# Designing a nanobody against a Ligilactobacillus single-stranded DNA-binding protein

Target, single-stranded DNA-binding protein from Ligilactobacillus: MNQFAGIGRLTKDVQIRQTSSGKSVGSFTLAINGYNDHTDFIRCQIWDKRADNLAKFTHKGSQIGVTGRINTGSYQDRDGKTVYTTDVVVGQFDLLDPKQDKPDPYNQQNVDDGGVNGPQTDDGQQIDIQDDDLPF

Starting nanobody, numbered sequentially along the chain: QVQLQESGGGLVQAGGSLRLSCAASGSSFGSAYMGWYRQAPGKQRELVAHSIYRSYTRYADSVKGRFTISRDNAKNTVYLQMNSLKPEDTAVYYCNAADLNANNEADEYWGQGTQVTVSS

The two are predicted to dock like this:
Amino acid sequence: MNQFAGIGRLTKDVQIRQTSSGKSVGSFTLAINGYNDHTDFIRCQIWDKRADNLAKFTHKGSQIGVTGRINTGSYQDRDGKTVYTTDVVVGQFDLLDPKQDKPDPYNQQNVDDGGVNGPQTDDGQQIDIQDDDLPF
Amino acid sequence: QVQLQESGGGLVQAGGSLRLSCAASGSSFGSAYMGWYRQAPGKQRELVAHSIYRSYTRYADSVKGRFTISRDNAKNTVYLQMNSLKPEDTAVYYCNAADLNANNEADEYWGQGTQVTVSS
């Protein structure tokens, strides 16, 4: 039996690439909190329509549940040294974040007025979770 | 079964403001994904702004700091506030809603579009 199951948060947005045949492949890392403030970082791959859908419905910090299988591999680095890899190939995922907006316990003005550069969620998230929790 | 109806488009001078509305009817309100797209003549449709679970928002670089997406759950409506409008913002704006089923497949819905024209 080869089965992975885990719940974690995305460390960054899902990275989508297209193969030469036009199939989507998504790459992401789950941060899974463990005992004694330890965090495991699990590399994941997801394929086809599921990859596109995961990317559409998630962002950095999204909590998801993942089931899949563990794949191992290796490659040679620039110094000729073998590097071993372990990745989860996702079969199914669950979106675990609530759909509801949280009340702002500290500040009533949740102004989304980030800079003119970059997406909000990638480098200058203007909806700071801390600010979104402020009262108003 | 989900219907999206956009409104609020029109003609406006550069530097002006418009607010687009997209009213959802049927059983789709509460969709995990709500977004605004636009298509200018001779160009591909592009994402303008979207809102995902927990009110996370994302904006295209060209509109960041000028446009704001928001939701009103009581009215089943998503808005796009467009400030400091430029002629290059001229396009047909489309509302998009999507939900994910138990097989990780997306059910997507689109409005018919509303024209925004920004004159110099």

Nobody measured binding here, and every structure and outcome below was computed by a predictive model.

## Round 1: Y to I at position 53, S to N at position 55

These CDR2 substitutions were predicted to be harmless but no gain, so the starting design remained the running best. Y53 had lain against target L95, D97 and K99, whereas the smaller isoleucine reached only D97. N55 grazed target G118. The binder shifted, and the narrower contact carried no evident cost.

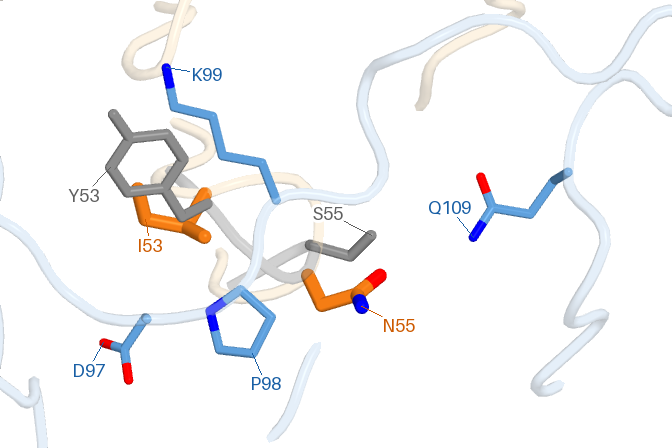
Y to I at position 53 and S to N at 55 near target D97, P98 and K99, with old side chains gray, new ones orange and target residues blue. Here and below, any dashes link polar atoms that lie close in one sampled model; the text goes by what most predictions agree on, which may be fewer bonds.

## Round 2: A to Q at position 32, I to L at position 52, R to G at position 58

Predicted affinity was higher, and this became the running best. Q32 in CDR1 still met target F57, while L52 in CDR2 kept F57 and added target T58. As the binder moved, its A98 also reached target K56. Removing R58 cost salt bridges to target D13 and D122, so these were apparently dispensable. Closer packing around F57 may have contributed, though no substitution was tested alone.

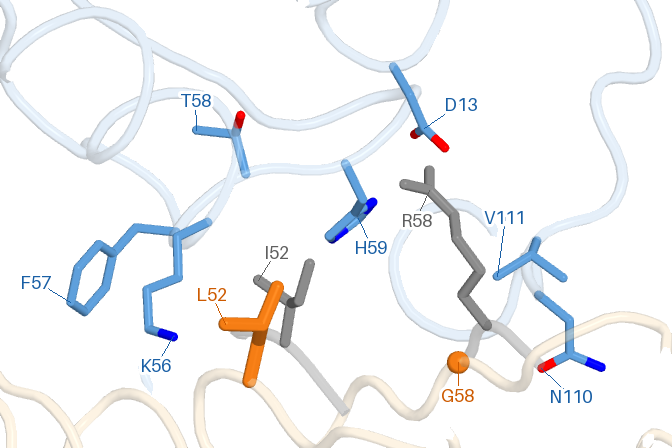
I to L at position 52 and R to G at 58, with target D13, F57 and T58.

## Round 3: S to T at position 55, Y to F at position 59

The calculation was indifferent to this CDR2 pair, and it was not kept. T55 gave up serine's faint contact with target Q100 and D101, F59 found target Q130, and binder A98 slipped off target K56. These small gains and losses may have cancelled.

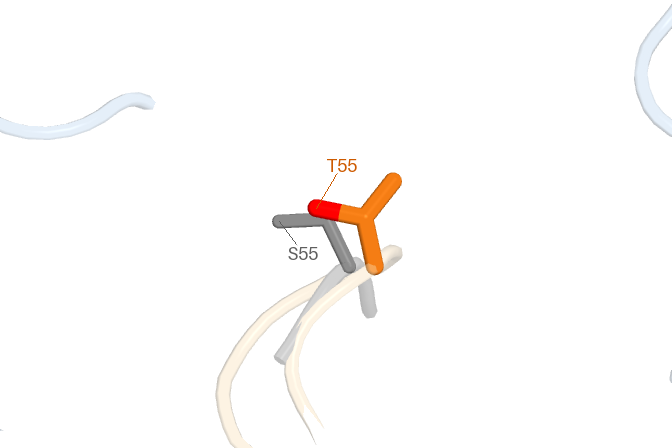
S to T at position 55, with no target residue close enough to draw.

## Round 4: L to H at position 52, A to Y at position 98, D to W at position 99

The modelled interface deteriorated badly, and the variant was discarded. It could not be placed reliably on the target, leaving no new contacts to read. All three original residues had touched target F57, though D99 only lightly. A polar ring in CDR2 and two bulky aromatics in CDR3 plausibly overcrowded that site.

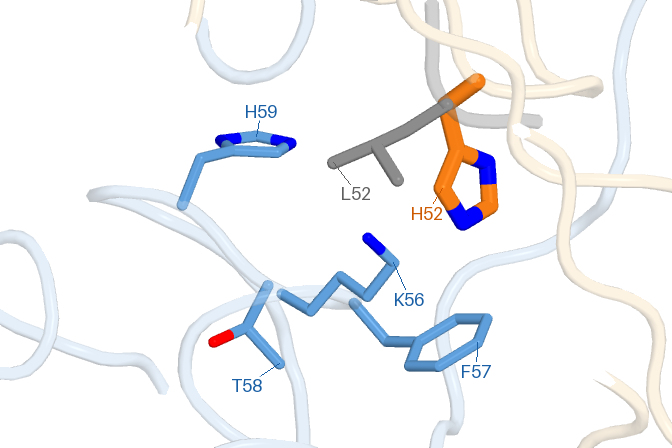
L to H at position 52, laid onto the earlier pose beside target K56, F57 and T58.

## Round 5: Q to Y at position 32, Y to W at position 53, L to Y at position 100

The calculation disfavored this set, and the running best stood. W53 did extend its reach from target K99 to F57, L95 and the P98 backbone, and binder D99 formed a salt bridge with K99. However, Y32 left target F57, Y100 in CDR3 lost target N53, and A98 lost target K56. Gains along the target loop apparently could not offset a poorer fit against its helix.

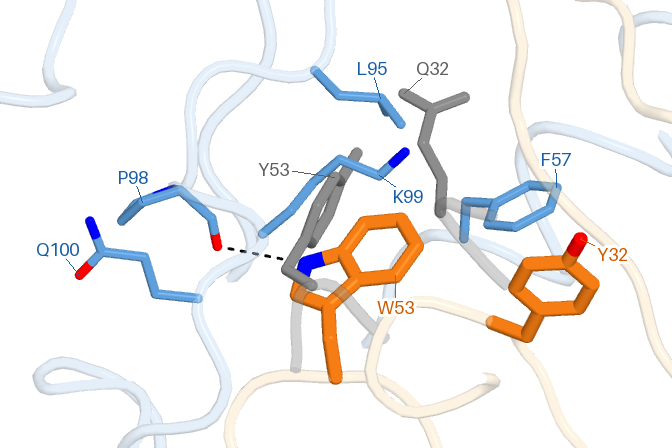
Y to W at position 53 and Q to Y at 32, with target F57, L95, P98 and K99.

## Round 6: Y to R at position 53, Y to L at position 56

Predicted affinity fell, so both CDR2 tyrosines stayed. Y53 had rested on target K99, but arginine only skimmed that loop, perhaps because a flexible cation is a poor partner for lysine. L56 retained the contact with target H59, while binder A98 again lost target K56.

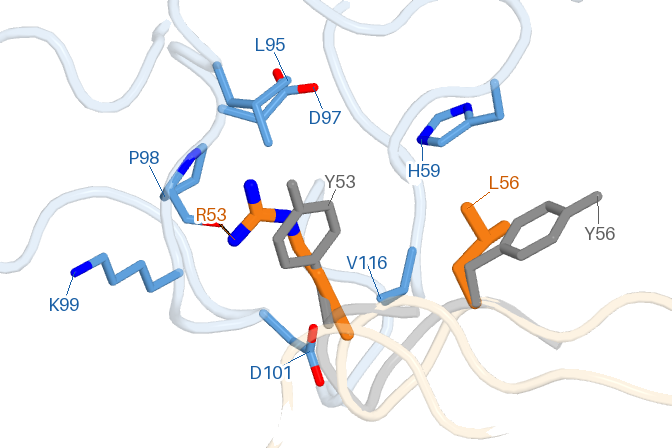
Y to R at position 53 and Y to L at 56, with target H59, D97 and K99.

## Round 7: R to S at position 54, S to G at position 55, D to N at position 99

The modelled interface improved, giving a new running best. All three positions touched the target only lightly, before and after. The gains lay elsewhere: binder Y53 made a backbone-to-backbone hydrogen bond with target Q100, and the N103 backbone bonded to target R50, although A98 left target K56. Smaller residues at 54 and 55 may have let CDR2 settle against the target loop, but N99 in CDR3 could also have mattered.

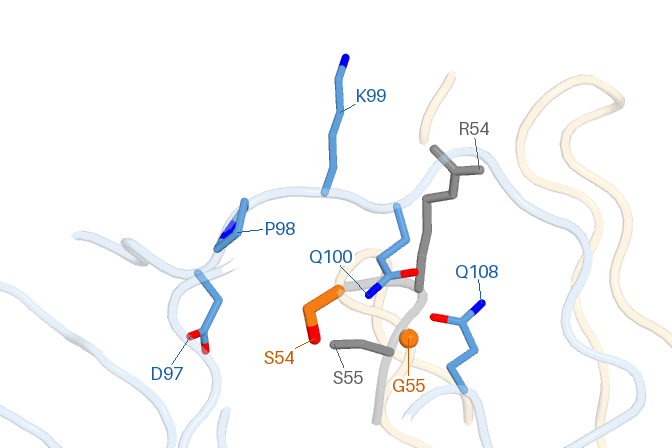
R to S at position 54 and S to G at 55, beside target D97, P98, K99 and Q100.

## Round 8: Y to K at position 53, S to R at position 54, Y to W at position 56

This CDR2 trio was predicted to be harmful and was dropped. K53 lost both the packing on target K99 and the backbone bond to target Q100, possibly through charge repulsion. R54 made only glancing contacts. W56 added target Q120 and T121 to H59, which was evidently not enough.

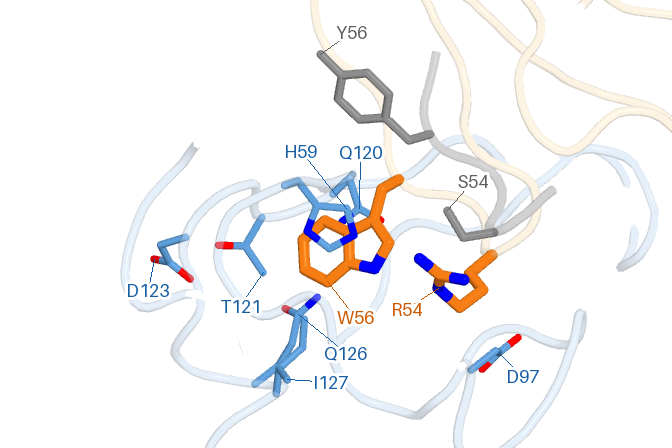
S to R at position 54 and Y to W at 56, with target H59, D97, Q120 and T121.

## Round 9: T to H at position 57, L to S at position 100, A to W at position 106

Predicted affinity dropped sharply, leaving the running best in place. Binder L100 had spanned target N53, F57, F93 and L95, a largely hydrophobic patch between helix and strand. Serine hydrogen-bonded to N53 and still touched F57, but abandoned F93 and L95. W106 spread along the target helix, and H57 made no lasting contact. The uncovered patch seemed the likeliest cause.

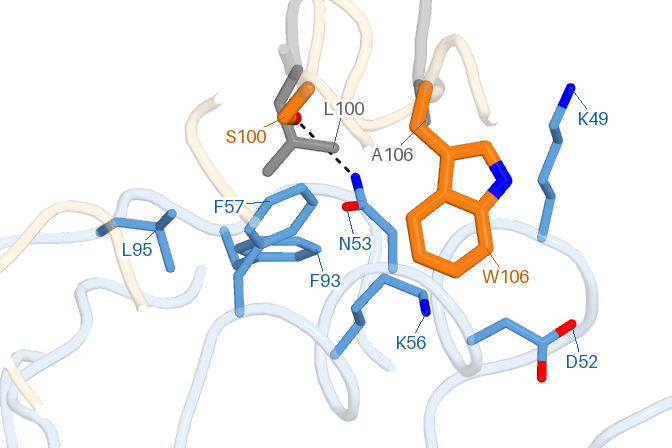
L to S at position 100 and A to W at 106, with target N53, K56, F57, F93 and L95.

## Round 10: F to R at position 29, S to F at position 31

The calculation favored this CDR1 pair, which was carried forward as the running best. Neither position held a stable contact with the target before or after. The binder did shift, but the contacts at these positions did not explain the gain.

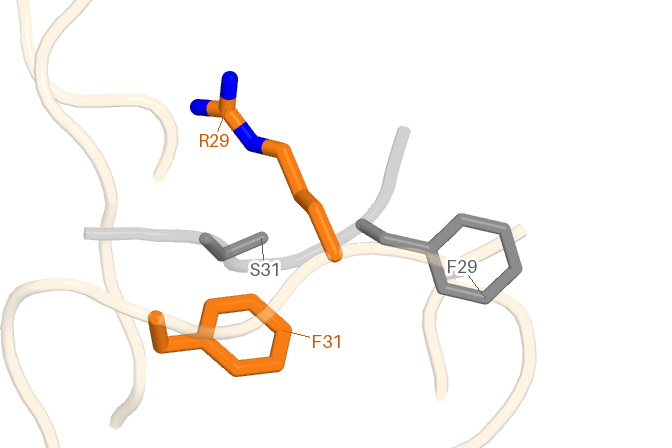
F to R at position 29 and S to F at 31, with no target residue close enough to draw.

## Round 11: Y to E at position 33, S to L at position 54, A to L at position 98

These were predicted to be very harmful and were not adopted. No trustworthy binding geometry emerged. Y33 in CDR1 had covered target K56 and F57, and A98 had also sat against F57. Swapping a ring for a carboxylate probably removed useful packing, while either leucine may have been too large.

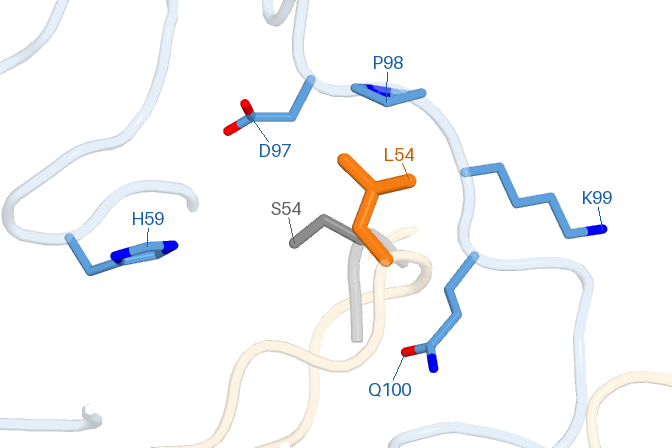
S to L at position 54, laid onto the earlier pose near target D97, P98, K99 and Q100.

## Round 12: N to F at position 96, L to G at position 100, E to N at position 105

The calculation strongly disfavored this CDR3 set, and it was set aside. G100 had no side chain to cover the hydrophobic patch and merely brushed target F57. F96 touched target K56 but could not reproduce asparagine's hydrogen bond, and framework Y37 lost its bond to that lysine too. Binder Y53 lost target L95 and its bond to the D97 backbone, while N105 stayed peripheral.

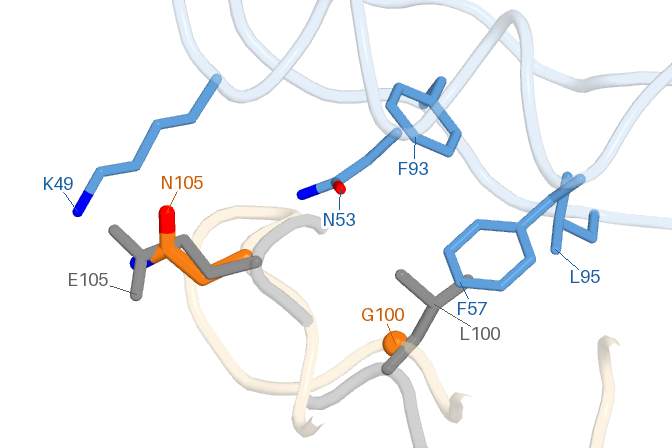
L to G at position 100 and E to N at 105, with target N53, F57, F93 and L95.

## Round 13: Y to L at position 53, Y to G at position 59, L to Y at position 100

Predicted affinity was much lower, and nothing was kept. In the running best, Y53 lay along target L95, D97, P98 and K99 and hydrogen-bonded to the D97 and Q100 backbones. Leucine lost nearly all of this. Y100 kept its predecessor's partners and even bonded to the target F93 backbone, but binder N103 lost its bond to target R50 and N104 traded F93 packing for target Q92. Position 59 made no steady contact either way.

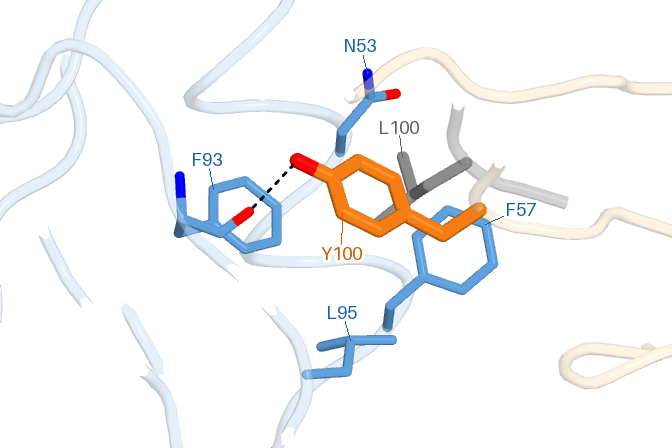
L to Y at position 100, with target N53, F57, F93 and L95.

## Round 14: Y to E at position 53, T to V at position 57, N to R at position 104

The modelled interface deteriorated, so the running best held. E53 kept target K99 and the Q100 backbone bond but lost L95, D97 and P98. V57 gave up faint contacts with target G115 and V116. R104 gained a salt bridge to target D94, yet stopped packing on target R50, and binder N103 lost its bond there. The new arginine may have repelled R50.

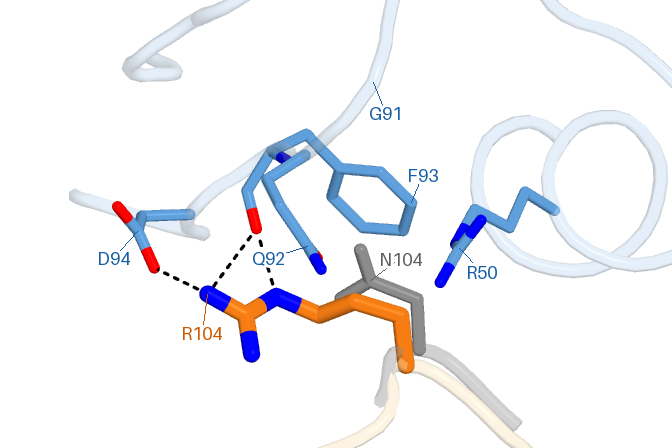
N to R at position 104, with target R50, F93 and D94.

## Round 15: T to L at position 57, L to H at position 100

This pair was heavily disfavored by the calculation and rejected. H100 still reached target F57, F93 and L95 but lost target N53, and binder N104 picked up target Q92. Since position 57 lost only faint contacts, the likelier problem was a polar imidazole on a surface suited to leucine.

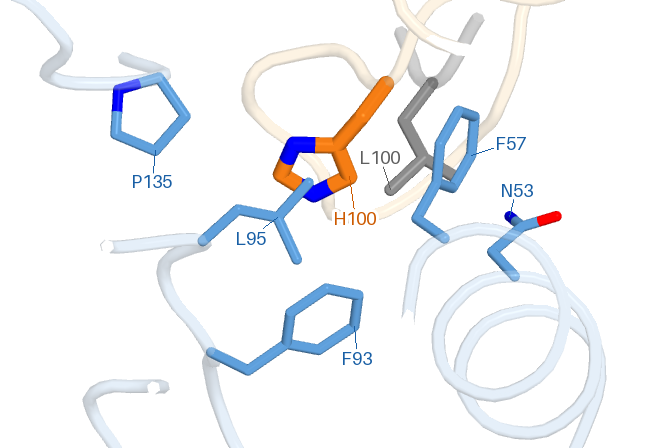
L to H at position 100, with target N53, F57, F93 and L95.

## Round 16: L to F at position 52, Y to R at position 53, Y to L at position 56

Predicted affinity fell steeply, and these CDR2 substitutions were dropped. F52 kept target F57 but exchanged T58 for H59. R53 retained only target K99 and the Q100 backbone bond, while L56 stayed on target H59 and binder E108 packed against target K56. The changes at 53 and 56 had already been unfavorable together in round 6, so F52 could not take all the blame.

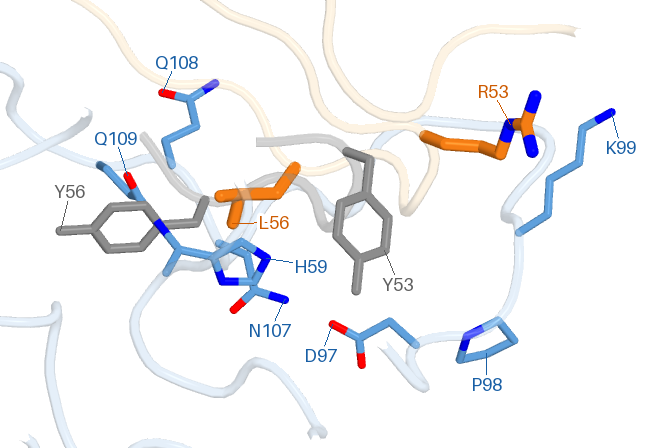
Y to R at position 53 and Y to L at 56, with target H59, D97, P98 and K99.

## The final design and what the target wants

The best design came from round 10 and combined the substitutions of rounds 2, 7 and 10. The calculation favored it far above the start and modelled its interface with confidence.

Final sequence: QVQLQESGGGLVQAGGSLRLSCAASGSSRGFQYMGWYRQAPGKQRELVAHSLYSGYTGYADSVKGRFTISRDNAKNTVYLQMNSLKPEDTAVYYCNAANLNANNEADEYWGQGTQVTVSS

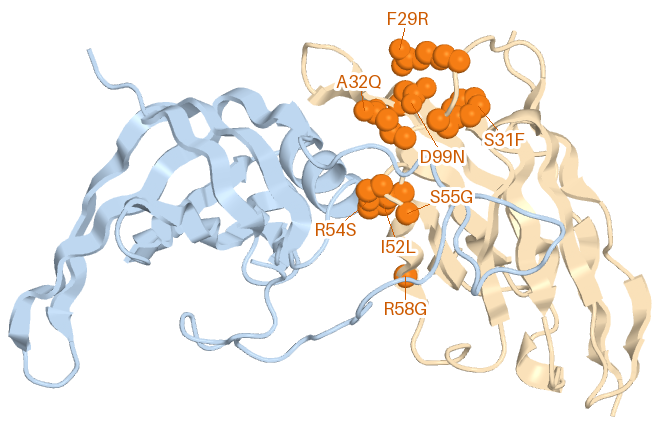
The final complex, with the target pale blue, the binder pale orange and side chains that differ from the start as orange spheres.

The predictions favored a binder wrapped around target F57, using Q32, Y33, L52, A98, L100 and A106. Leucine at 100, which also covered target N53, F93 and L95, looked especially important: every variant carrying S, G, H or Y there fared worse, though always alongside other changes.

Target K56 was best served by polar partners, with hydrogen bonds from binder Y37 and N96 and a salt bridge from E108. Binder N103 and N104 secured the neighboring edge through hydrogen bonds to target R50, N53 and the F93 backbone.

In CDR2, the predictions favored tyrosine at 53 along the target's L95 to Q100 stretch, small residues at 54 and 55, and Y56 against target H59. Isoleucine at 53 was tolerated in the starting design, but every later replacement came in a disfavored variant.

The calculation argued against charge at binder position 53, added bulk at 98, and giving up packing near target F57 for extra salt bridges or peripheral contacts.